User: The target is a type 11 methyltransferase: MPEDRIARDAGRDLFGADPAAYLQARPGYPDWVYDELVERCGLRPGTATFEIGPGPGTATGRLLELGADPLVAVEPDARLATFLRERFPDAPLDVVAASFEDAPLELGAFDLGVSFTAFHWLPEEAALAEVARLLRPGGWWAACWNVFGDDALPDPFHDATTQLLRGPTGPAAGTRGTPFGIDTDARLDALRRADAFDVVDARTSTWSLELDAERTVALYATFSNVVVRPDAGHVLAELGRIAREEFGGRVVRNMTTSLVLGRRRG

The starting design is a 72-residue minibinder: SYENDPDFVPPEQIEAFIARVREKIKGDLSVKELKTLEFQAIIILGGTVNKKLRKQLRALIKRIEEMIKELE

In silico complex, binder last:
Amino acid sequence: MPEDRIARDAGRDLFGADPAAYLQARPGYPDWVYDELVERCGLRPGTATFEIGPGPGTATGRLLELGADPLVAVEPDARLATFLRERFPDAPLDVVAASFEDAPLELGAFDLGVSFTAFHWLPEEAALAEVARLLRPGGWWAACWNVFGDDALPDPFHDATTQLLRGPTGPAAGTRGTPFGIDTDARLDALRRADAFDVVDARTSTWSLELDAERTVALYATFSNVVVRPDAGHVLAELGRIAREEFGGRVVRNMTTSLVLGRRRG
Amino acid sequence: SYENDPDFVPPEQIEAFIARVREKIKGDLSVKELKTLEFQAIIILGGTVNKKLRKQLRALIKRIEEMIKELE
Repeated sequence: MPEDRIARDAGRDLFGADPAAYLQARPGYPDWVYDELVERCGLRPGTATFEIGPGPGTATGRLLELGADPLVAVEPDARLATFLRERFPDAPLDVVAASFEDAPLELGAFDLGVSFTAFHWLPEEAALAEVARLLRPGGWWAACWNVFGDDALPDPFHDATTQLLRGPTGPAAGTRGTPFGIDTDARLDALRRADAFDVVDARTSTWSLELDAERTVALYATFSNVVVRPDAGHVLAELGRIAREEFGGRVVRNMTTSLVLGRRRG
Repeated sequence: SYENDPDFVPPEQIEAFIARVREKIKGDLSVKELKTLEFQAIIILGGTVNKKLRKQLRALIKRIEEMIKELE
């Protein structure tokens, strides 16, 4: 389509906003995840914490509210790093604009290390070894993922849009048709192989994300594998049409959330 | 079933995007069209760790911002 201006009018105000703020269209994490951080990992006022790949800060605000202090966020994207600093100006948040492998974090300094839908980008064994070196003995590692879908439940919107949205697999897709973050056996095996953690556990849950048509389009506009396409405007317009006309303006996406925990050996 | 990796783009598709935008900005684009291309580049920048491609995307974004400033 040589001109997508009319078809994308509903999204134009979103495109004029700071893209980091726009990425907040992504869903948050269920309360039980934060309950686990408090009840099992000891998150409380004064917990020295590092966060790997916070993005626009989907989890960062809750970590600060629950007492992460300092919270050291490692975010390689300079625009997101700036956005995070401005979003939490009075918080004990230090944003390090570097890759995790290059970040100059103090060894043994942290009570808690976390990653929310980010750790799958890293070479797992090397990254877990670094996590172990950053944590004090008895400190905790917690990796969390939101994944769209649930093999056990129908997802009619996914079914109706799968051909439109077809794209490549990447590191989050995992290796046996099970996405990386919810293949909890593989994640627990990696923690055991790191030989630095003495308590390992995992929990998953399923839940429903409800979106109207506008928020559906806003969500998919944050997808790199959509916006890279030469037909991105058509794809987003068609997603909006399907949401309004075939789903009555009410889209329900099934979500799977996982949390994988490890306590640094004492 | 599960959604694939919404944040992953193969490097060759990013290269094609950059080439496509470089050609488009040689033409007469409106501020709105330039802002759309800028937004897409910023989203794609957030979806890759390839240092070479990130540098190219940042340069493209900077050029588009300069063009917007000249038109506004």

What is the site like?

Expert: It spans target helices and loops, with nonpolar side chains such as Tyr22, Val227 and Val228 alongside charged ones such as Arg26 and Arg79. The binder meets it mainly with its N-terminal loop and second helix. All structures and binding outcomes here are model predictions, not measurements.

User: What does F39M do to the binder?

Expert: It is predicted to be harmless. In helix 2, methionine lies against target Phe15, Pro19 and Tyr22 just as phenylalanine does, suggesting that a flexible hydrophobic chain can replace the ring. The starting design remains the reference, the best so far.

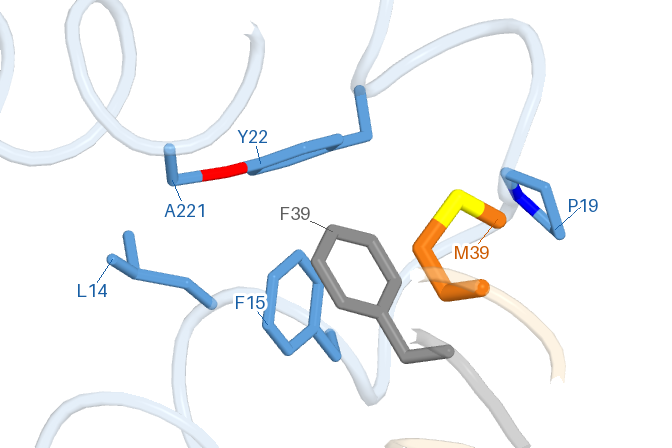
F39M near target Phe15, Pro19 and Tyr22, with the old side chain gray, the new orange and target residues blue. Each close-up shows one of several predicted models, with close polar atoms joined by dashes; a bond that most other predictions lack is treated as absent in the text.

User: And V49P?

Expert: Predicted affinity increases, making this mutant the reference. Neither residue at this loop position makes steady target contact, so the effect seems indirect: proline may stiffen the loop. The binder shifts, its Glu3 trading a salt bridge with target Arg253 for one with Arg166, and its Asn4 hydrogen-bonding to target His158.

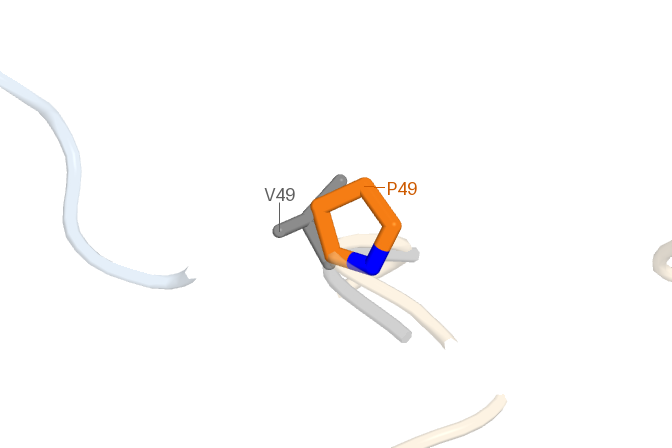
V49P, with the old binder overlaid on the new pose and no target residue close enough to draw.

User: What about E3S/P6L/F8L/F17Q?

Expert: Predicted affinity decreases sharply, and the binder cannot be placed reliably. In the reference, loop residues Glu3, Pro6 and Phe8 engage target Arg166, Phe148/Phe223 and Arg176, respectively, while Phe17 in helix 1 covers target Val228. Losing a charge and three rings may be too much, but no substitution can be singled out.

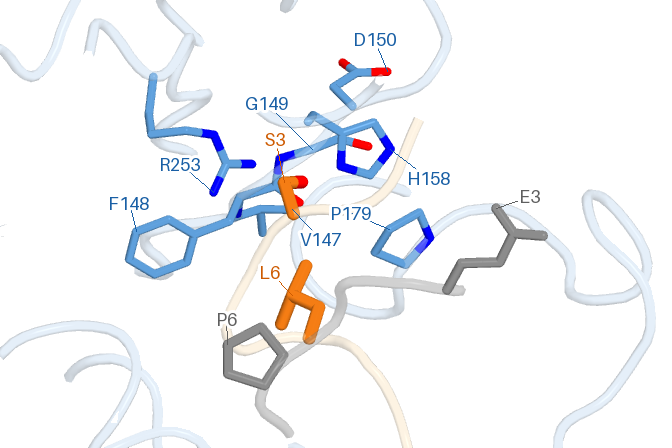
E3S and P6L overlaid on the earlier pose, near target Phe148, His158 and Arg253.

User: How does N4Q/F8D/V9R/R54I fare?

Expert: It is computed to be very unfavorable. The binder moves, and in its loop Gln4 meets target Arg176 instead of His158, Asp8 loses Phe8's packing on Arg176, and Arg9 lacks Val9's contact with Val228. In helix 3, Ile54 gives up Arg54's contact with target Trp121. Any of these could contribute.

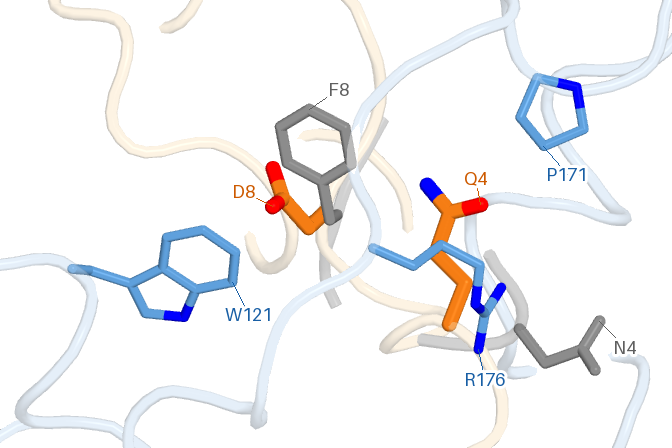
N4Q and F8D near target Trp121, Pro171 and Arg176, with the old binder overlaid on the new pose.

User: Y2D/F8Y/I42S/G47A?

Expert: This mutant is predicted to be harmful. In a shifted pose, Asp2 loses tyrosine's packing on target Thr178 and Pro179, while Tyr8 stays on Arg176. In helix 2, Ala47 reaches target Trp121, and Ser42 replaces packing on Asp77 and Leu80 with a hydrogen bond to Arg79. Lost nonpolar surface may be the cost.

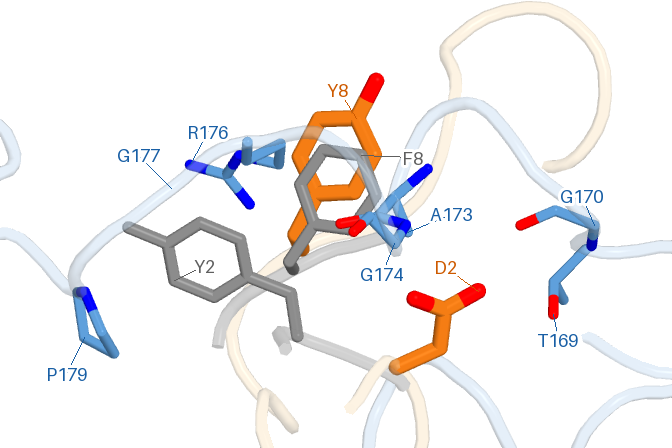
Y2D and F8Y near target Arg176, Gly177 and Pro179.

User: Does S1H matter?

Expert: Predicted affinity holds level, so the reference stands. Serine's backbone hydrogen bond to target Asp151 disappears and histidine only grazes Arg176, suggesting that the binder's tip contributes little.

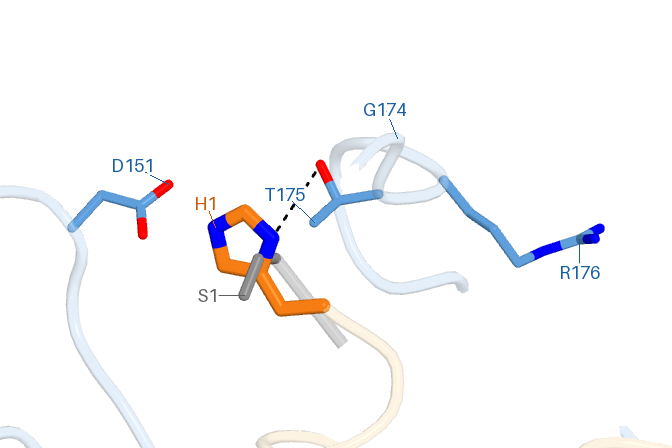
S1H near target Asp151 and Arg176.

User: What about R54I alone?

Expert: Predicted affinity decreases. Arginine's long side chain rests against target Trp121, whereas the shorter, branched isoleucine finds no lasting partner. Reach probably matters here, and this loss may partly explain the earlier mutant containing R54I.

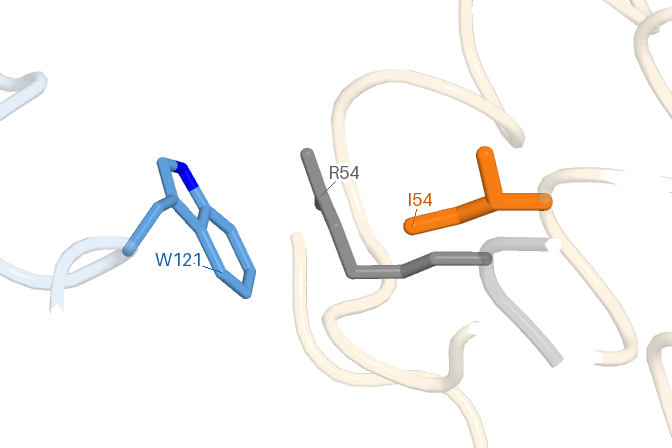
R54I beside target Trp121.

User: And Y2L?

Expert: It is computed to be neutral and is not kept. Leucine leaves target Thr178 and Pro179 for Thr175 and Arg176, adding a backbone hydrogen bond with Gly177. The binder's loop apparently can rearrange to suit another hydrophobic residue.

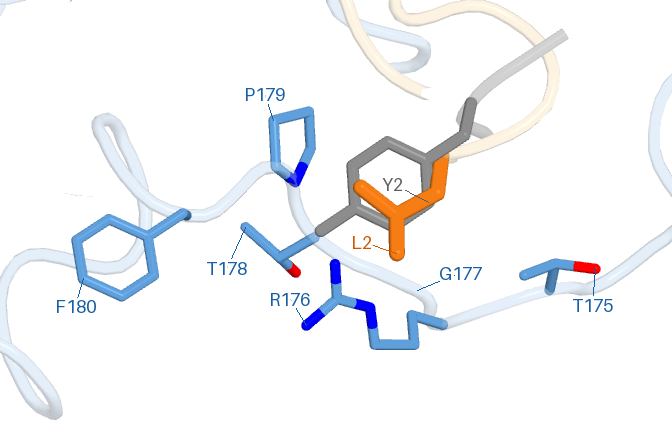
Y2L beside target Thr175 through Phe180.

User: What happens with V9A/R20K/K35E/F39L?

Expert: The combination is predicted to be very harmful. As the pose changes, Ala9 loses target Asn225, and Lys20 in helix 1 lacks arginine's hydrogen bond to the target's Val228 backbone. In helix 2, Glu35 drops lysine's contact with target Arg79, and Leu39 keeps only Pro19 and Tyr22 from phenylalanine's broad patch. These losses may add up.

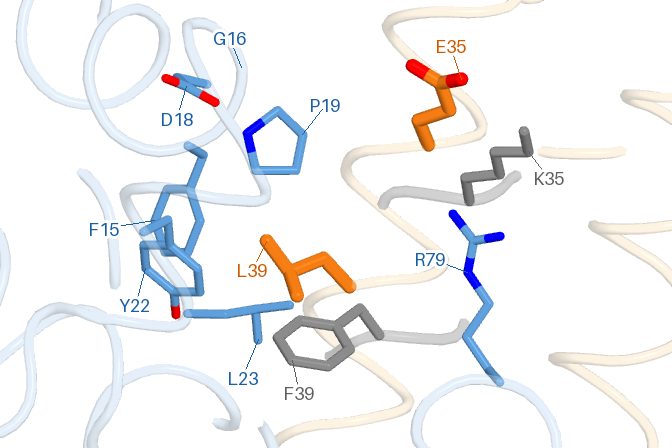
F39L and K35E near target Pro19, Tyr22 and Arg79.

User: How about I42R?

Expert: That is computed to be unfavorable. Isoleucine nestles against target Asp77 and Leu80. Arginine forms a salt bridge with Asp77 but loses Leu80 and approaches the positive Arg79, and the binder shifts. Repulsion and lost hydrophobic packing plausibly outweigh the new pairing.

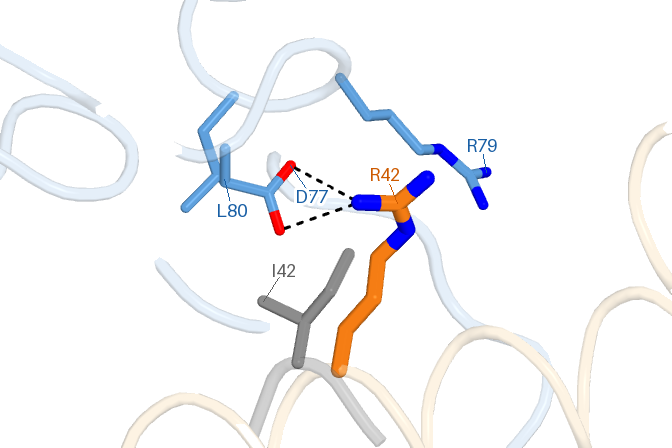
I42R among target Asp77, Arg79 and Leu80.

User: E3I/N4S/I42Y/I43Y?

Expert: Predicted affinity decreases steeply, with no dependable pose. The loop substitutions remove the side chains that engage target Arg166 and His158. In helix 2, the reference's Ile43 fits among target Tyr22, Thr222, Ser224 and Val227, so tyrosines there and at position 42 may crowd the interface. The effects cannot be separated.

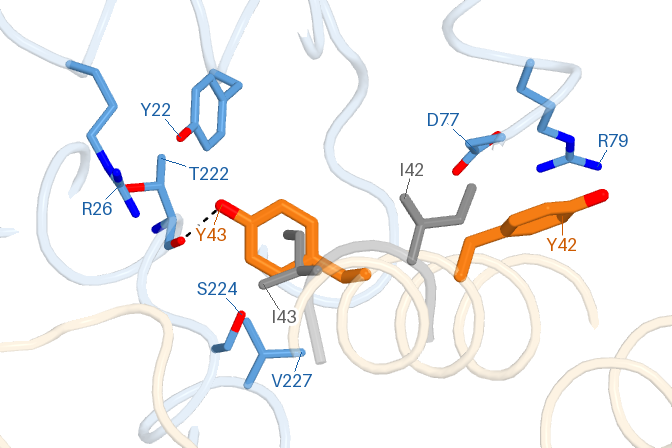
I43Y and I42Y near target Tyr22, Arg79 and Val227.

User: What does I44W do?

Expert: It is predicted to be severely harmful, and the binder's placement becomes uncertain. Ile44 in helix 2 sits against target Val227 and Val228, where tryptophan's double ring probably has too little room.

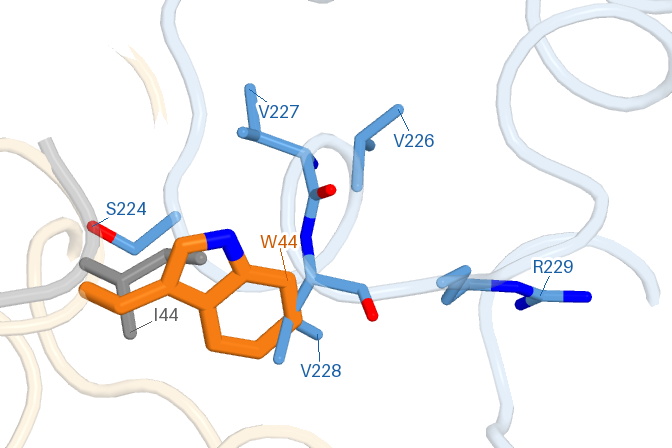
I44W overlaid on the earlier pose, near target Val227 and Val228.

User: And S1G?

Expert: Predicted affinity is essentially unchanged, and the reference stays. Glycine keeps the hydrogen bond to target Asp151, which uses the binder's backbone and needs no side chain.

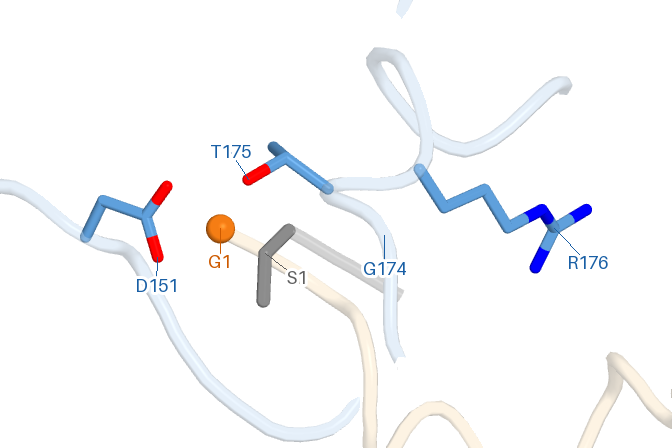
S1G near target Asp151 and Arg176.

User: What of S1A/Y2F/E38Y/F39D?

Expert: Predicted affinity decreases. The binder repositions, Ala1 loses the bond to target Asp151, and Phe2 moves from Pro179 toward Leu165 and Pro171. In helix 2, Tyr38 touches target Arg79 without glutamate's salt bridge, and Asp39 contacts only Phe15. A small charged residue seems ill suited to Phe39's largely nonpolar patch, though it is not tested alone.

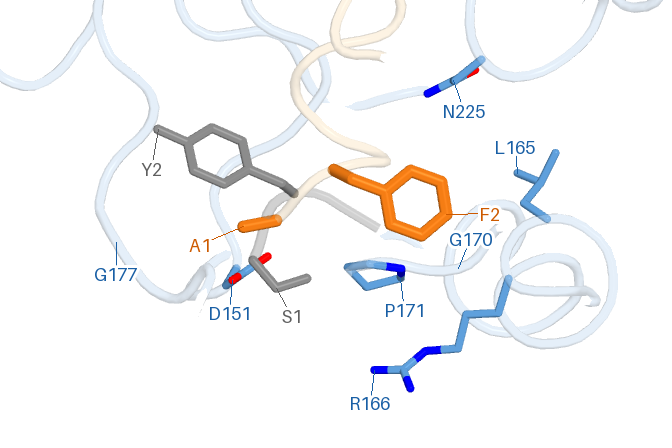
Y2F and S1A near target Asp151, Leu165 and Pro171.

User: How does F8Y/P10E/I14V/I44V fare?

Expert: It is predicted to be helpful and becomes the reference. Tyr8 retains packing on target Arg176, and Glu10 in the same loop adds a salt bridge to it, where proline only brushed Gly170 and Pro171. Val14 in helix 1 skims target Val228 as isoleucine does, and Val44 preserves contact with Val227 and Val228. The salt bridge is a plausible cause, but no mutant isolates it.

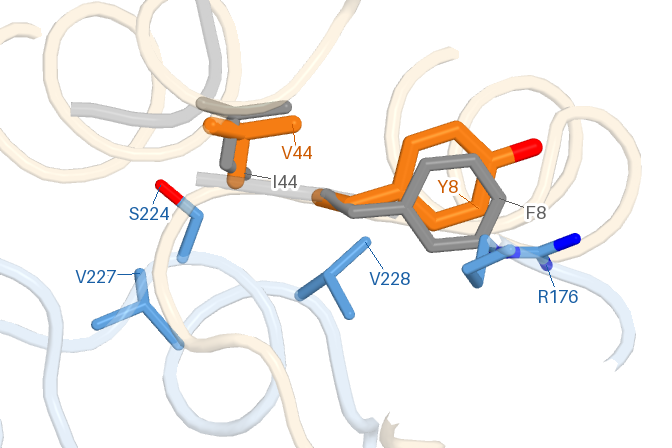
I44V and F8Y near target Arg176, Val227 and Val228.

User: And Y2N/E10S/T36I/P49V?

Expert: This is computed to be strongly unfavorable. In an altered pose, Asn2 stays on target Pro179 but loses the backbone bond to Asp151, and Ser10 loses the Arg176 salt bridge. Ile36 in helix 2 gains target Phe15. Val49 touches target Trp121, as Pro49 does in this reference. Undoing the proline and the salt bridge may both contribute.

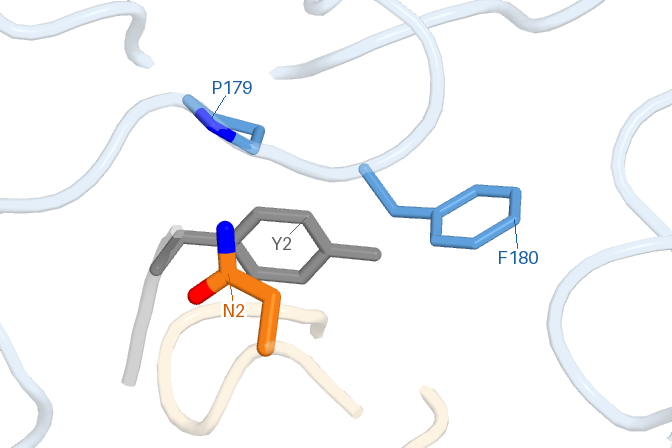
Y2N near target Pro179 and Phe180, with the old binder overlaid on the new pose.

User: Which design is best overall?

Expert: The one carrying F8Y/P10E/I14V/I44V/V49P, with a confidently modelled interface and predicted affinity far above the start: SYENDPDYVEPEQVEAFIARVREKIKGDLSVKELKTLEFQAIIVLGGTPNKKLRKQLRALIKRIEEMIKELE

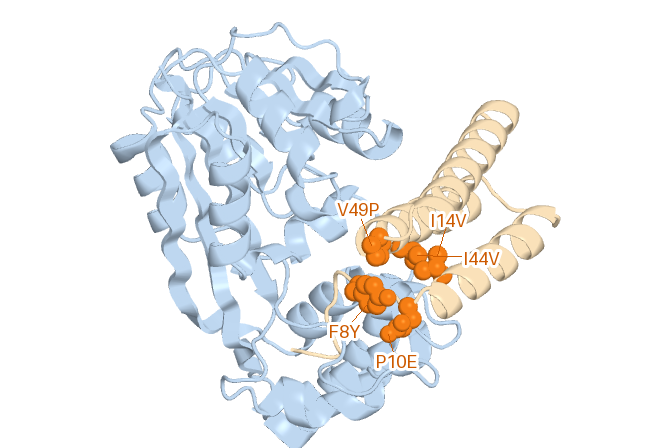
The final complex, target pale blue and binder pale orange, with side chains that differ from the start as orange spheres.

User: So what does this target want from a binder?

Expert: The predictions favor a hydrophobic face on helix 2: a large nonpolar residue at position 39 against target Pro19 and Tyr22, and compact branched ones at 42, 43 and 44 against Leu80, Val227 and Val228. They also favor proline at 49 and arginine over isoleucine at 54.

In the best design, binder Glu3, Asp7, Glu10 and Glu38 pair with target Arg166, Arg26, Arg176 and Arg79, respectively, while Pro6, Tyr8, Val9 and Phe17 supply packing. The evidence for these comes from contacts and grouped substitutions, so it is less direct. Position 1 is tolerant, and position 2 accepts leucine.

The predictions argue against great bulk at 44, positive charge at 42 and, more tentatively, stripping away the N-terminal loop's rings and acidic side chains.